The target was Proteasome assembly chaperone 3, from Aculeata.

Target sequence: MTERSCGIVTNGHHTDIVLRPYSNRTLLIVTHFKKFGTLLMINRESSVNGYSSDVFTIKTLFGSDNNDIHVAARYIAQELNIEKPLLLSIALKDYNVKTLKSIVATVNQIKSW

Starting binder: DEEDIPETIEAIIENLFIKAERKVGITPENLKALFRLLIKTLETSGILEEVKKIDIDRYEKLKELVKILKEMVQ

Predicted starting complex, target first:
């Protein structure tokens, strides 16, 4: 699997995006500040009857753990349609929907799933 | 300042991540070396033992992070 990276500008801030697949998970780094920020592990849960679900388990492994970050993490996981566990490193100046939509659009263009 | 201990620990870990970035670079090409440096730093700095004394839930999450980093550098 080939790692991918790019830089985009969102609301006047340069955002670095690094996407790297691993055999058992996906690493996504999204940062305005050239640092890891908050590290979260995100998993899509199965429904009771085995159907795919829109429920995600989000665990903050390190860093700030507030509602804006968890909402952003859930939105990213849902909009990227993750199939493998996602290790998300996120350090953004703001978590508004315009910023998140831009990030998701970019990652959807470069993802391999 | 017992109430500030989690913030102080977070600052120490963040500074270690910044040092790791400056030494190896947080780029696609250097991620494996960066993760090895982070693992070494977390395991040799004494920070895990200090966190365990103060906040068992955070300690368990940091242990899980180290395990994940080790898997990614295999």
């Amino acid at each position: 699997m080939t790692e991918r990276s790019c830089g985009i500008v969102t609301n006047g801030h340069h955002t670095d995006i690094v996407l790297r697949p691993y055999s058992n998970r996906t690493l996504l780094i999204v940062t305005h500040f050239k640092k890891f920020g908050t590290l979260l592990m995100i998993n899509r849960e199965s429904s009771v009857n085995g159907y795919s679900s829109d429920v995600f388990t989000i665990k903050t492994l390190f860093g700030s753990d507030n509602n804006d970050i968890h909402v952003a993490a859930r939105y990213i996981a849902q909009e990227l349609n993750i199939e493998k566990p996602l290790l998300l490193s996120i350090a953004l100046k703001d978590y508004n929907v315009k910023t998140l939509k831009s990030i998701v659009a970019t990652v959807n263009q470069i993802k391999s799933w | 300042d017992e109430e500030d201990i989690p913030e102080t620990i977070e600052a120490i870990i963040e500074n270690l991540f910044i040092k790791a970035e400056r030494k190896v670079g947080i780029t696609p090409e250097n991620l494996k070396a960066l993760f090895r440096l982070l693992i070494k730093t977390l395991e040799t700095s004494g920070i895990l033992e200090e966190v365990k004394k103060i906040d068992i839930d955070r300690y368990e999450k940091l242990k899980e992070l180290v395990k994940i980093l080790k898997e990614m550098v295999q």

All structures and outcomes here are model predictions, and none has been checked by experiment.

## Trial 1: position 41

The binder's Thr41 to Ser, in helix 2, ranked better than the starting design and became the baseline. Neither residue made steady contact with the target. However, binder Glu21 gained packing against target Lys35 and Phe36 and a hydrogen bond to the Phe36 backbone, suggesting an indirect benefit.

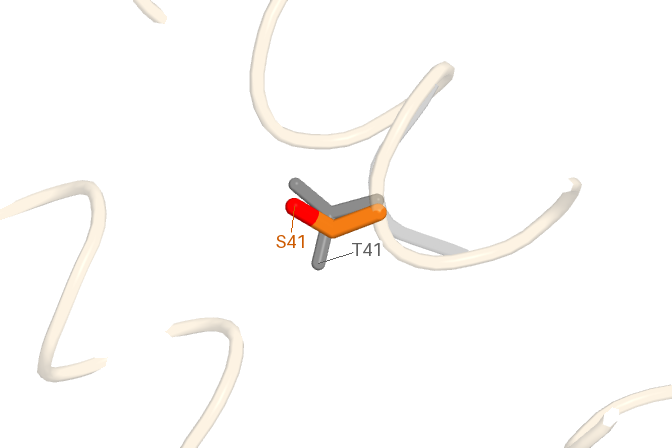
Binder Thr41 to Ser, with old side chains gray, new ones orange and target residues blue, though none is close enough to appear here. In every panel, a dashed line is a polar contact in that particular model; the text follows the consensus of the predictions, so the two can differ.

## Trial 2: position 64

Glu64 to Asp, in binder helix 4, left the ranking essentially unchanged, and the baseline stood. The shorter acid kept the salt bridge to target Lys59 but no longer lay against target Leu61, so that packing appeared dispensable.

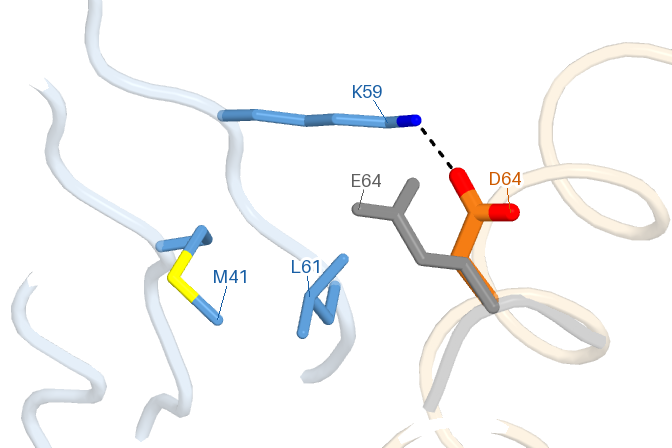
Binder Glu64 to Asp, with target Met41, Lys59 and Leu61.

## Trial 3: positions 10, 38, 61 and 72

Together, the binder substitutions Glu10 to Gln, Leu38 to Lys, Lys61 to Leu and Met72 to Tyr ranked far worse. The original residues had touched target Phe62, Phe36, Lys59/Leu61 and Tyr22/Leu87, respectively. The variant could not be placed reliably, and no single substitution could be blamed.

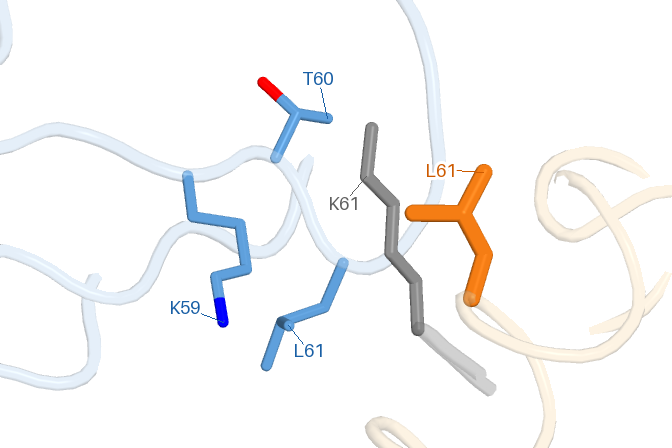
Binder Lys61 to Leu, overlaid on the earlier pose, with target Lys59, Thr60 and Leu61.

## Trial 4: positions 13 and 68

Ile13 to Met in binder helix 1, with Ile68 to Tyr in helix 4, was predicted to weaken binding. Met13 kept target Phe62 and added Phe36, while Tyr68 kept target Arg25 and Met41 and added Leu61. These wider contacts did not explain the decline: touching more need not mean fitting better.

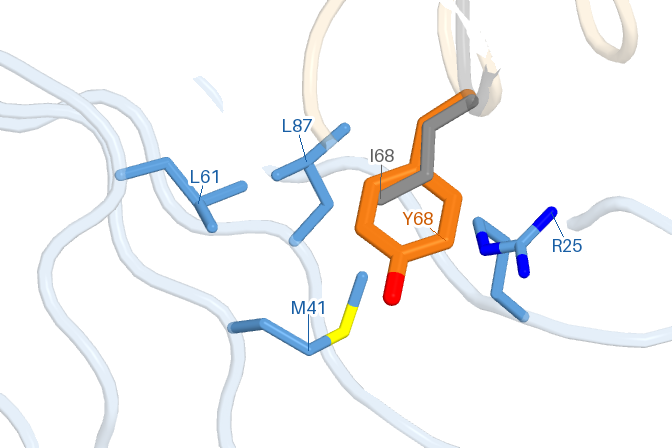
Binder Ile68 to Tyr, with target Arg25, Met41, Leu61 and Leu87.

## Trial 5: positions 17, 21, 65 and 68

A binder combining Phe17 to Leu, Glu21 to Phe, Leu65 to Ile and Ile68 to Met was strongly disfavored by the calculation. No dependable binding arrangement emerged. Phe17 and Leu65 had both rested on target Leu39, and Ile68 on target Arg25 and Met41. Reshaping that packing may have hurt, as may losing Glu21's hydrogen bond to target Phe36, which phenylalanine's side chain cannot make.

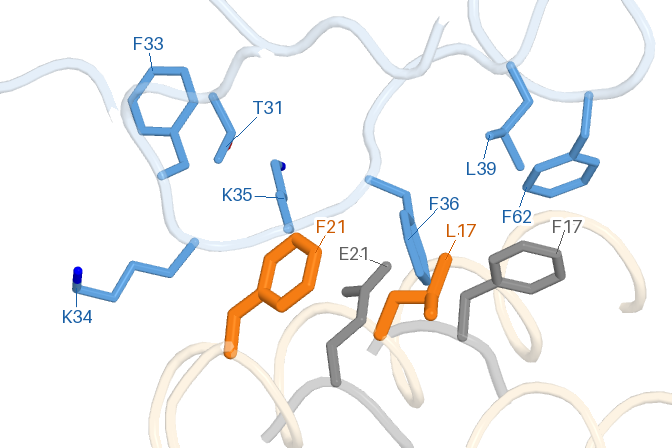
Binder Glu21 to Phe and Phe17 to Leu, overlaid on the earlier pose, with target residues including Lys35, Phe36, Leu39 and Phe62.

## Trial 6: positions 17, 19, 23 and 62

With Phe17 to Arg, Lys19 to Val, Lys23 to Asp and Leu62 to Asn, the binder was much less likely to bind, by the model. Its placement became uncertain. Neither lysine had steadily touched the target, but binder Phe17 and Leu62 had both covered target Phe62. Charged or polar replacements probably suited that nonpolar ring poorly, although neither was tried alone.

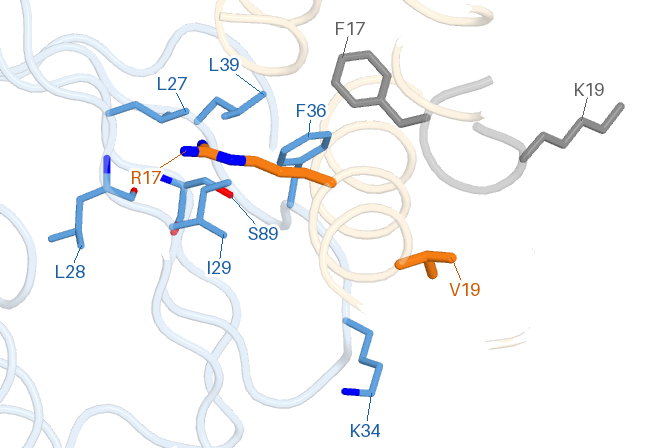
Binder Phe17 to Arg and Lys19 to Val, overlaid on the earlier pose, with target residues including Lys34, Phe36 and Leu39.

## Trial 7: positions 26 and 72

Pairing Ile26 to Val, in a binder loop, with Met72 to Phe, in helix 4, ranked far below the baseline. The model found no convincing complex. Ile26 had nestled against target Ile29, Lys35 and Phe36, and Met72 against target Tyr22 and Leu87. Valine may have been too short, phenylalanine too rigid, or both.

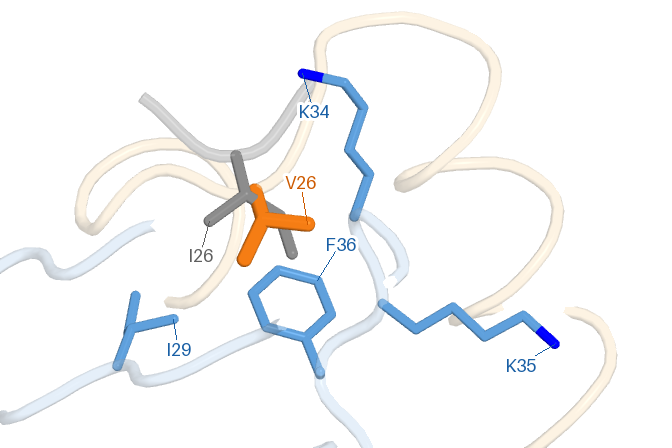
Binder Ile26 to Val, with target Ile29, Lys34, Lys35 and Phe36.

## Trial 8: positions 51 and 67

Val51 to Leu in binder helix 3, with Lys67 to Glu in helix 4, was predicted to strengthen binding, and both were carried forward. Neither position had steady target contact before or after. Elsewhere, binder Met72 gained target Arg25, while binder Leu38 left target Phe36. Leucine's greater helix preference or the charge reversal might have helped, but the contacts offered no clear cause.

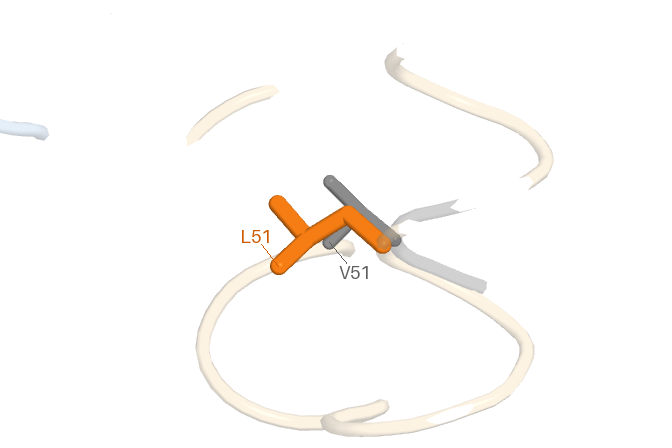
Binder Val51 to Leu, with no target residue near enough to draw.

## Trial 9: positions 14, 31, 35 and 65

The calculation strongly disfavored the binder carrying Glu14 to Arg, Leu31 to Val, Phe35 to Pro and Leu65 to Ala. Its position on the target was unresolved. Glu14 and Leu31 had only grazed the target, whereas Phe35 had met target Leu27 and Phe36, and Leu65 target Leu39 and Leu61. Lost nonpolar bulk and a proline inside helix 2 were both plausible causes.

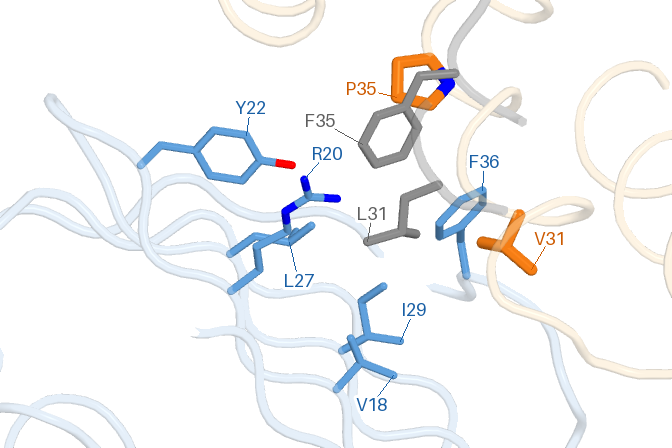
Binder Leu31 to Val and Phe35 to Pro, overlaid on the earlier pose, with target residues including Arg20, Leu27, Ile29 and Phe36.

## Trial 10: position 65

Leu65 to Met, in binder helix 4, ranked far worse. Methionine still touched target Leu39 and Leu61. Binder Phe17 lost target Leu39, while binder Glu14 and Met72 gained target Phe62 and Leu27, respectively. These shifts hardly explained so large a drop; leucine's particular shape may have fitted this hydrophobic strand surface better.

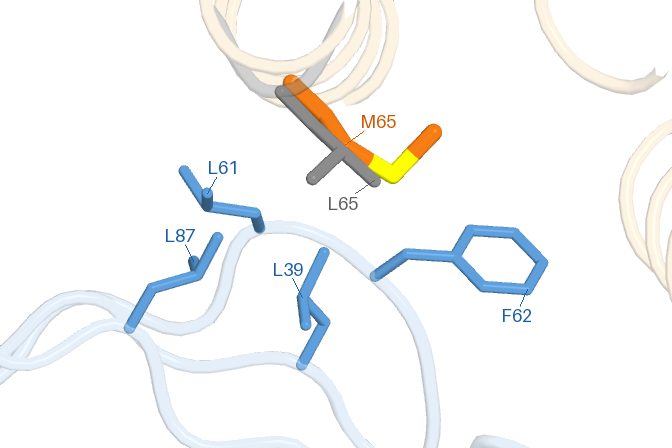
Binder Leu65 to Met, with target Leu39, Leu61, Phe62 and Leu87.

## Trial 11: positions 10, 34, 54 and 57

The binder substitutions Glu10 to Met, Leu34 to Val, Ile54 to Val and Asp57 to Glu were favored by the calculation, and all entered the baseline. In helix 1, Glu10 had only brushed target Phe62, whereas Met10 packed against it, a plausible nonpolar gain that was not isolated. Val34 retained target Phe36, and positions 54 and 57 still lacked steady contact.

Binder Leu65 also gained target Leu87, and binder Met72 target Leu27. The design improved even though its Phe17 lost target Phe36 and Leu39, and its Lys61 lost target Lys59.

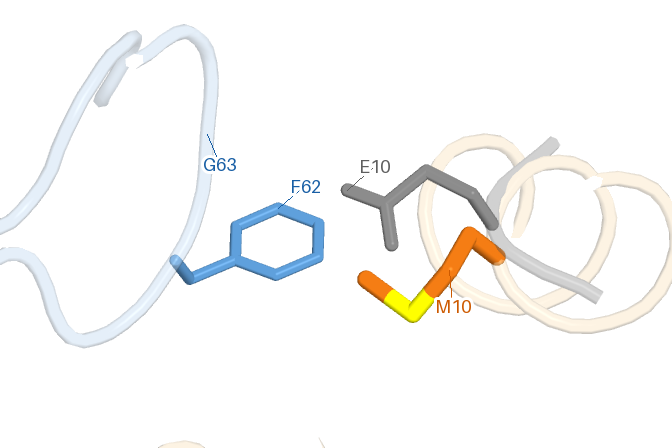
Binder Glu10 to Met, with target Phe62 and Gly63.

## Trial 12: position 72

The binder's Met72 to Glu was predicted to weaken binding greatly. Methionine had lain against target Tyr22, Arg25, Leu27 and Leu87. Glutamate kept Tyr22 and formed a salt bridge with Arg25, but lost both leucines. The new charge pair apparently could not replace the hydrophobic packing.

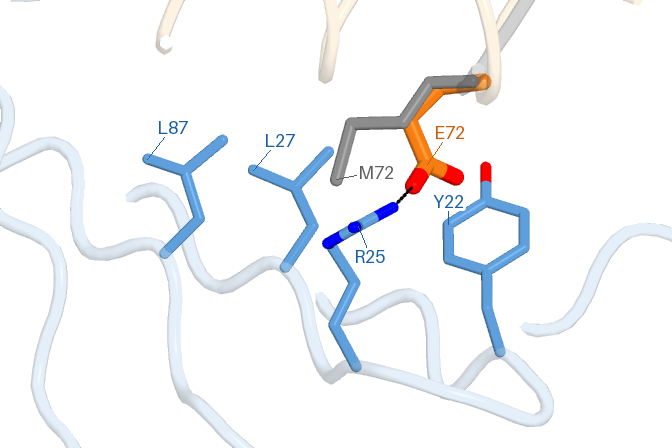
Binder Met72 to Glu, with target Tyr22, Arg25, Leu27 and Leu87.

## Trial 13: positions 35, 38, 61 and 68

Phe35 to Trp, Leu38 to Met, Lys61 to Tyr and Ile68 to Asp together ranked the binder far lower. No trustworthy pose remained. Leu38 had lacked steady contact, and Lys61 had touched target Leu61. Tryptophan may have crowded Phe35's place against target Leu27 and Phe36, or aspartate may have failed to replace Ile68's packing on target Arg25 and Met41.

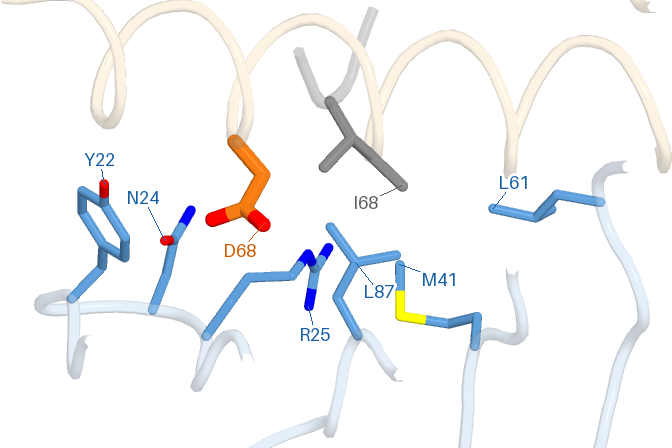
Binder Ile68 to Asp, with target residues including Arg25, Met41, Leu61 and Leu87.

## Trial 14: positions 14 and 28

By the model, Glu14 to Leu with Pro28 to Phe left the binder far less likely to bind. The pose was uncertain. Glu14 had scarcely reached target Phe62, but Pro28, in helix 2, had sat against target Glu3, Ser5 and Val18, with a backbone hydrogen bond to target Arg20. A bulky ring may have disrupted that fit, though the substitutions were not separated.

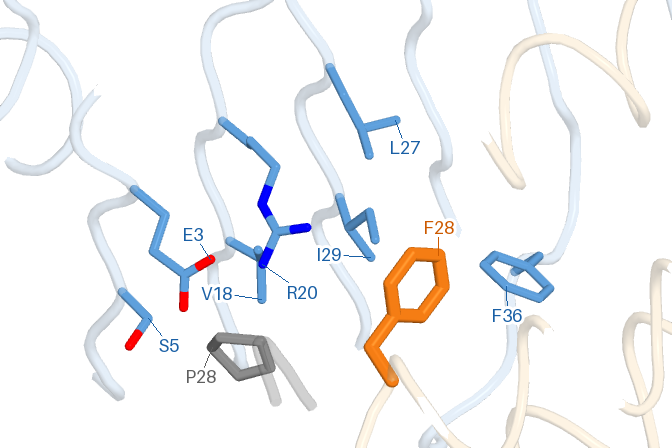
Binder Pro28 to Phe, overlaid on the earlier pose, with target residues including Glu3, Ser5, Val18 and Arg20.

## Trial 15: position 13

Ile13 to Glu, in binder helix 1, was heavily disfavored. Glutamate still touched target Phe62, but binder Met10 and Leu62 both lost that ring, and binder Leu65 lost target Leu39. A charge within this hydrophobic cluster seemingly unsettled its neighbors too.

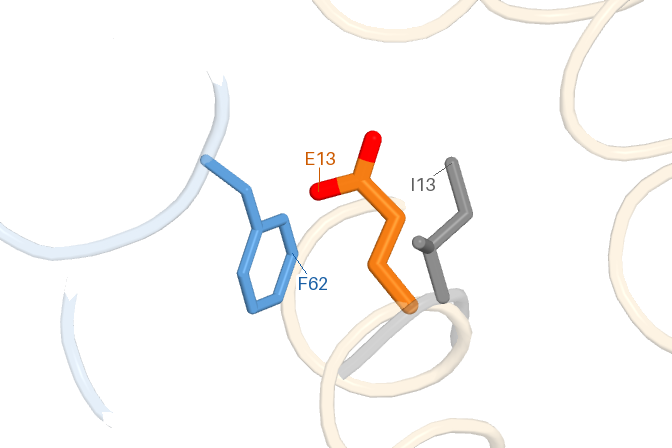
Binder Ile13 to Glu, with target Phe62.

## Trial 16: position 72

Met72 to Arg ranked far worse, and the binder could no longer be placed with confidence. Arginine brought a positive charge to methionine's site beside target Arg25, Leu27 and Leu87. Since glutamate had also fared badly, the likeliest shared problem was charge on a largely nonpolar patch.

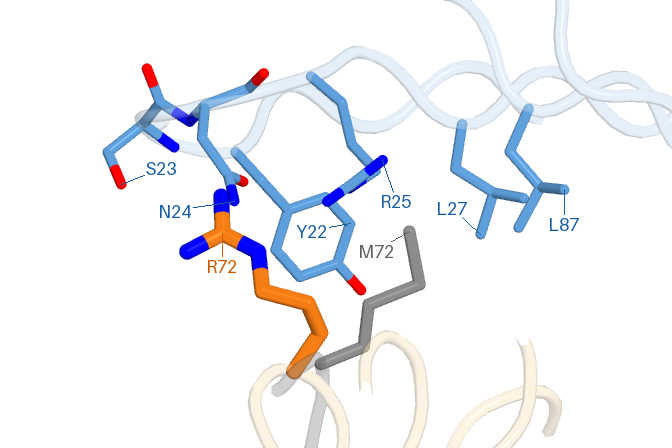
Binder Met72 to Arg, overlaid on the earlier pose, with target residues including Tyr22, Arg25, Leu27 and Leu87.

## The design and its interface

The best design came from trial 11 and included the substitutions from trials 1 and 8. It ranked far better than the start, with a confidently predicted interface.

Final binder: DEEDIPETIMAIIENLFIKAERKVGITPENLKAVFRLLIKSLETSGILEELKKVDIERYEKLKELVEILKEMVQ

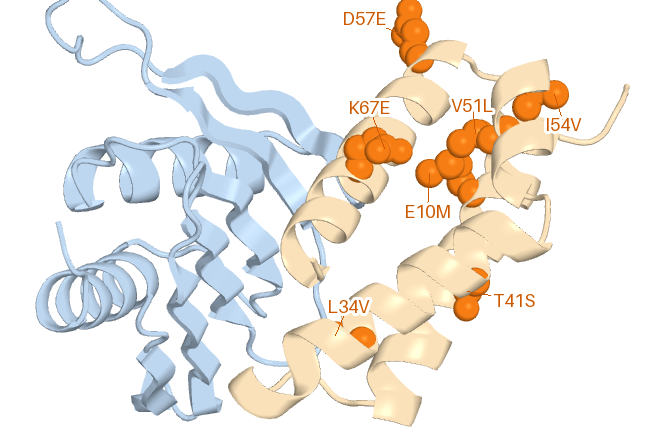
The final complex, with the target pale blue, the binder pale orange and side chains differing from the start as orange spheres.

The predictions favored nonpolar coverage of the target's hydrophobic residues. Binder Met10, Ile13, Phe17 and Leu62 surrounded target Phe62, while binder Ile26, Val34 and Phe35 met target Phe36. Binder Leu65 and Ile68 covered the strand surface of target Leu39, Met41, Leu61 and Leu87, and binder Met72 fitted beside target Tyr22 and Leu27. Single substitutions gave the clearest support for isoleucine at 13, leucine at 65 and methionine at 72.

Polar contacts accompanied this packing. Binder Glu21 hydrogen-bonded to the target's Phe36 backbone, and the backbone of compact binder Pro28 to target Arg20. Binder Glu71 paired with target Arg25, and either acid at binder position 64 with target Lys59.

The predictions argued against charge at binder positions 13 and 72, even with a new salt bridge, and against assuming that hydrophobic side chains are interchangeable. Bulk at 28, proline at 35 and polar residues at 17, 62 or 68 also looked risky, though each appeared only alongside other substitutions.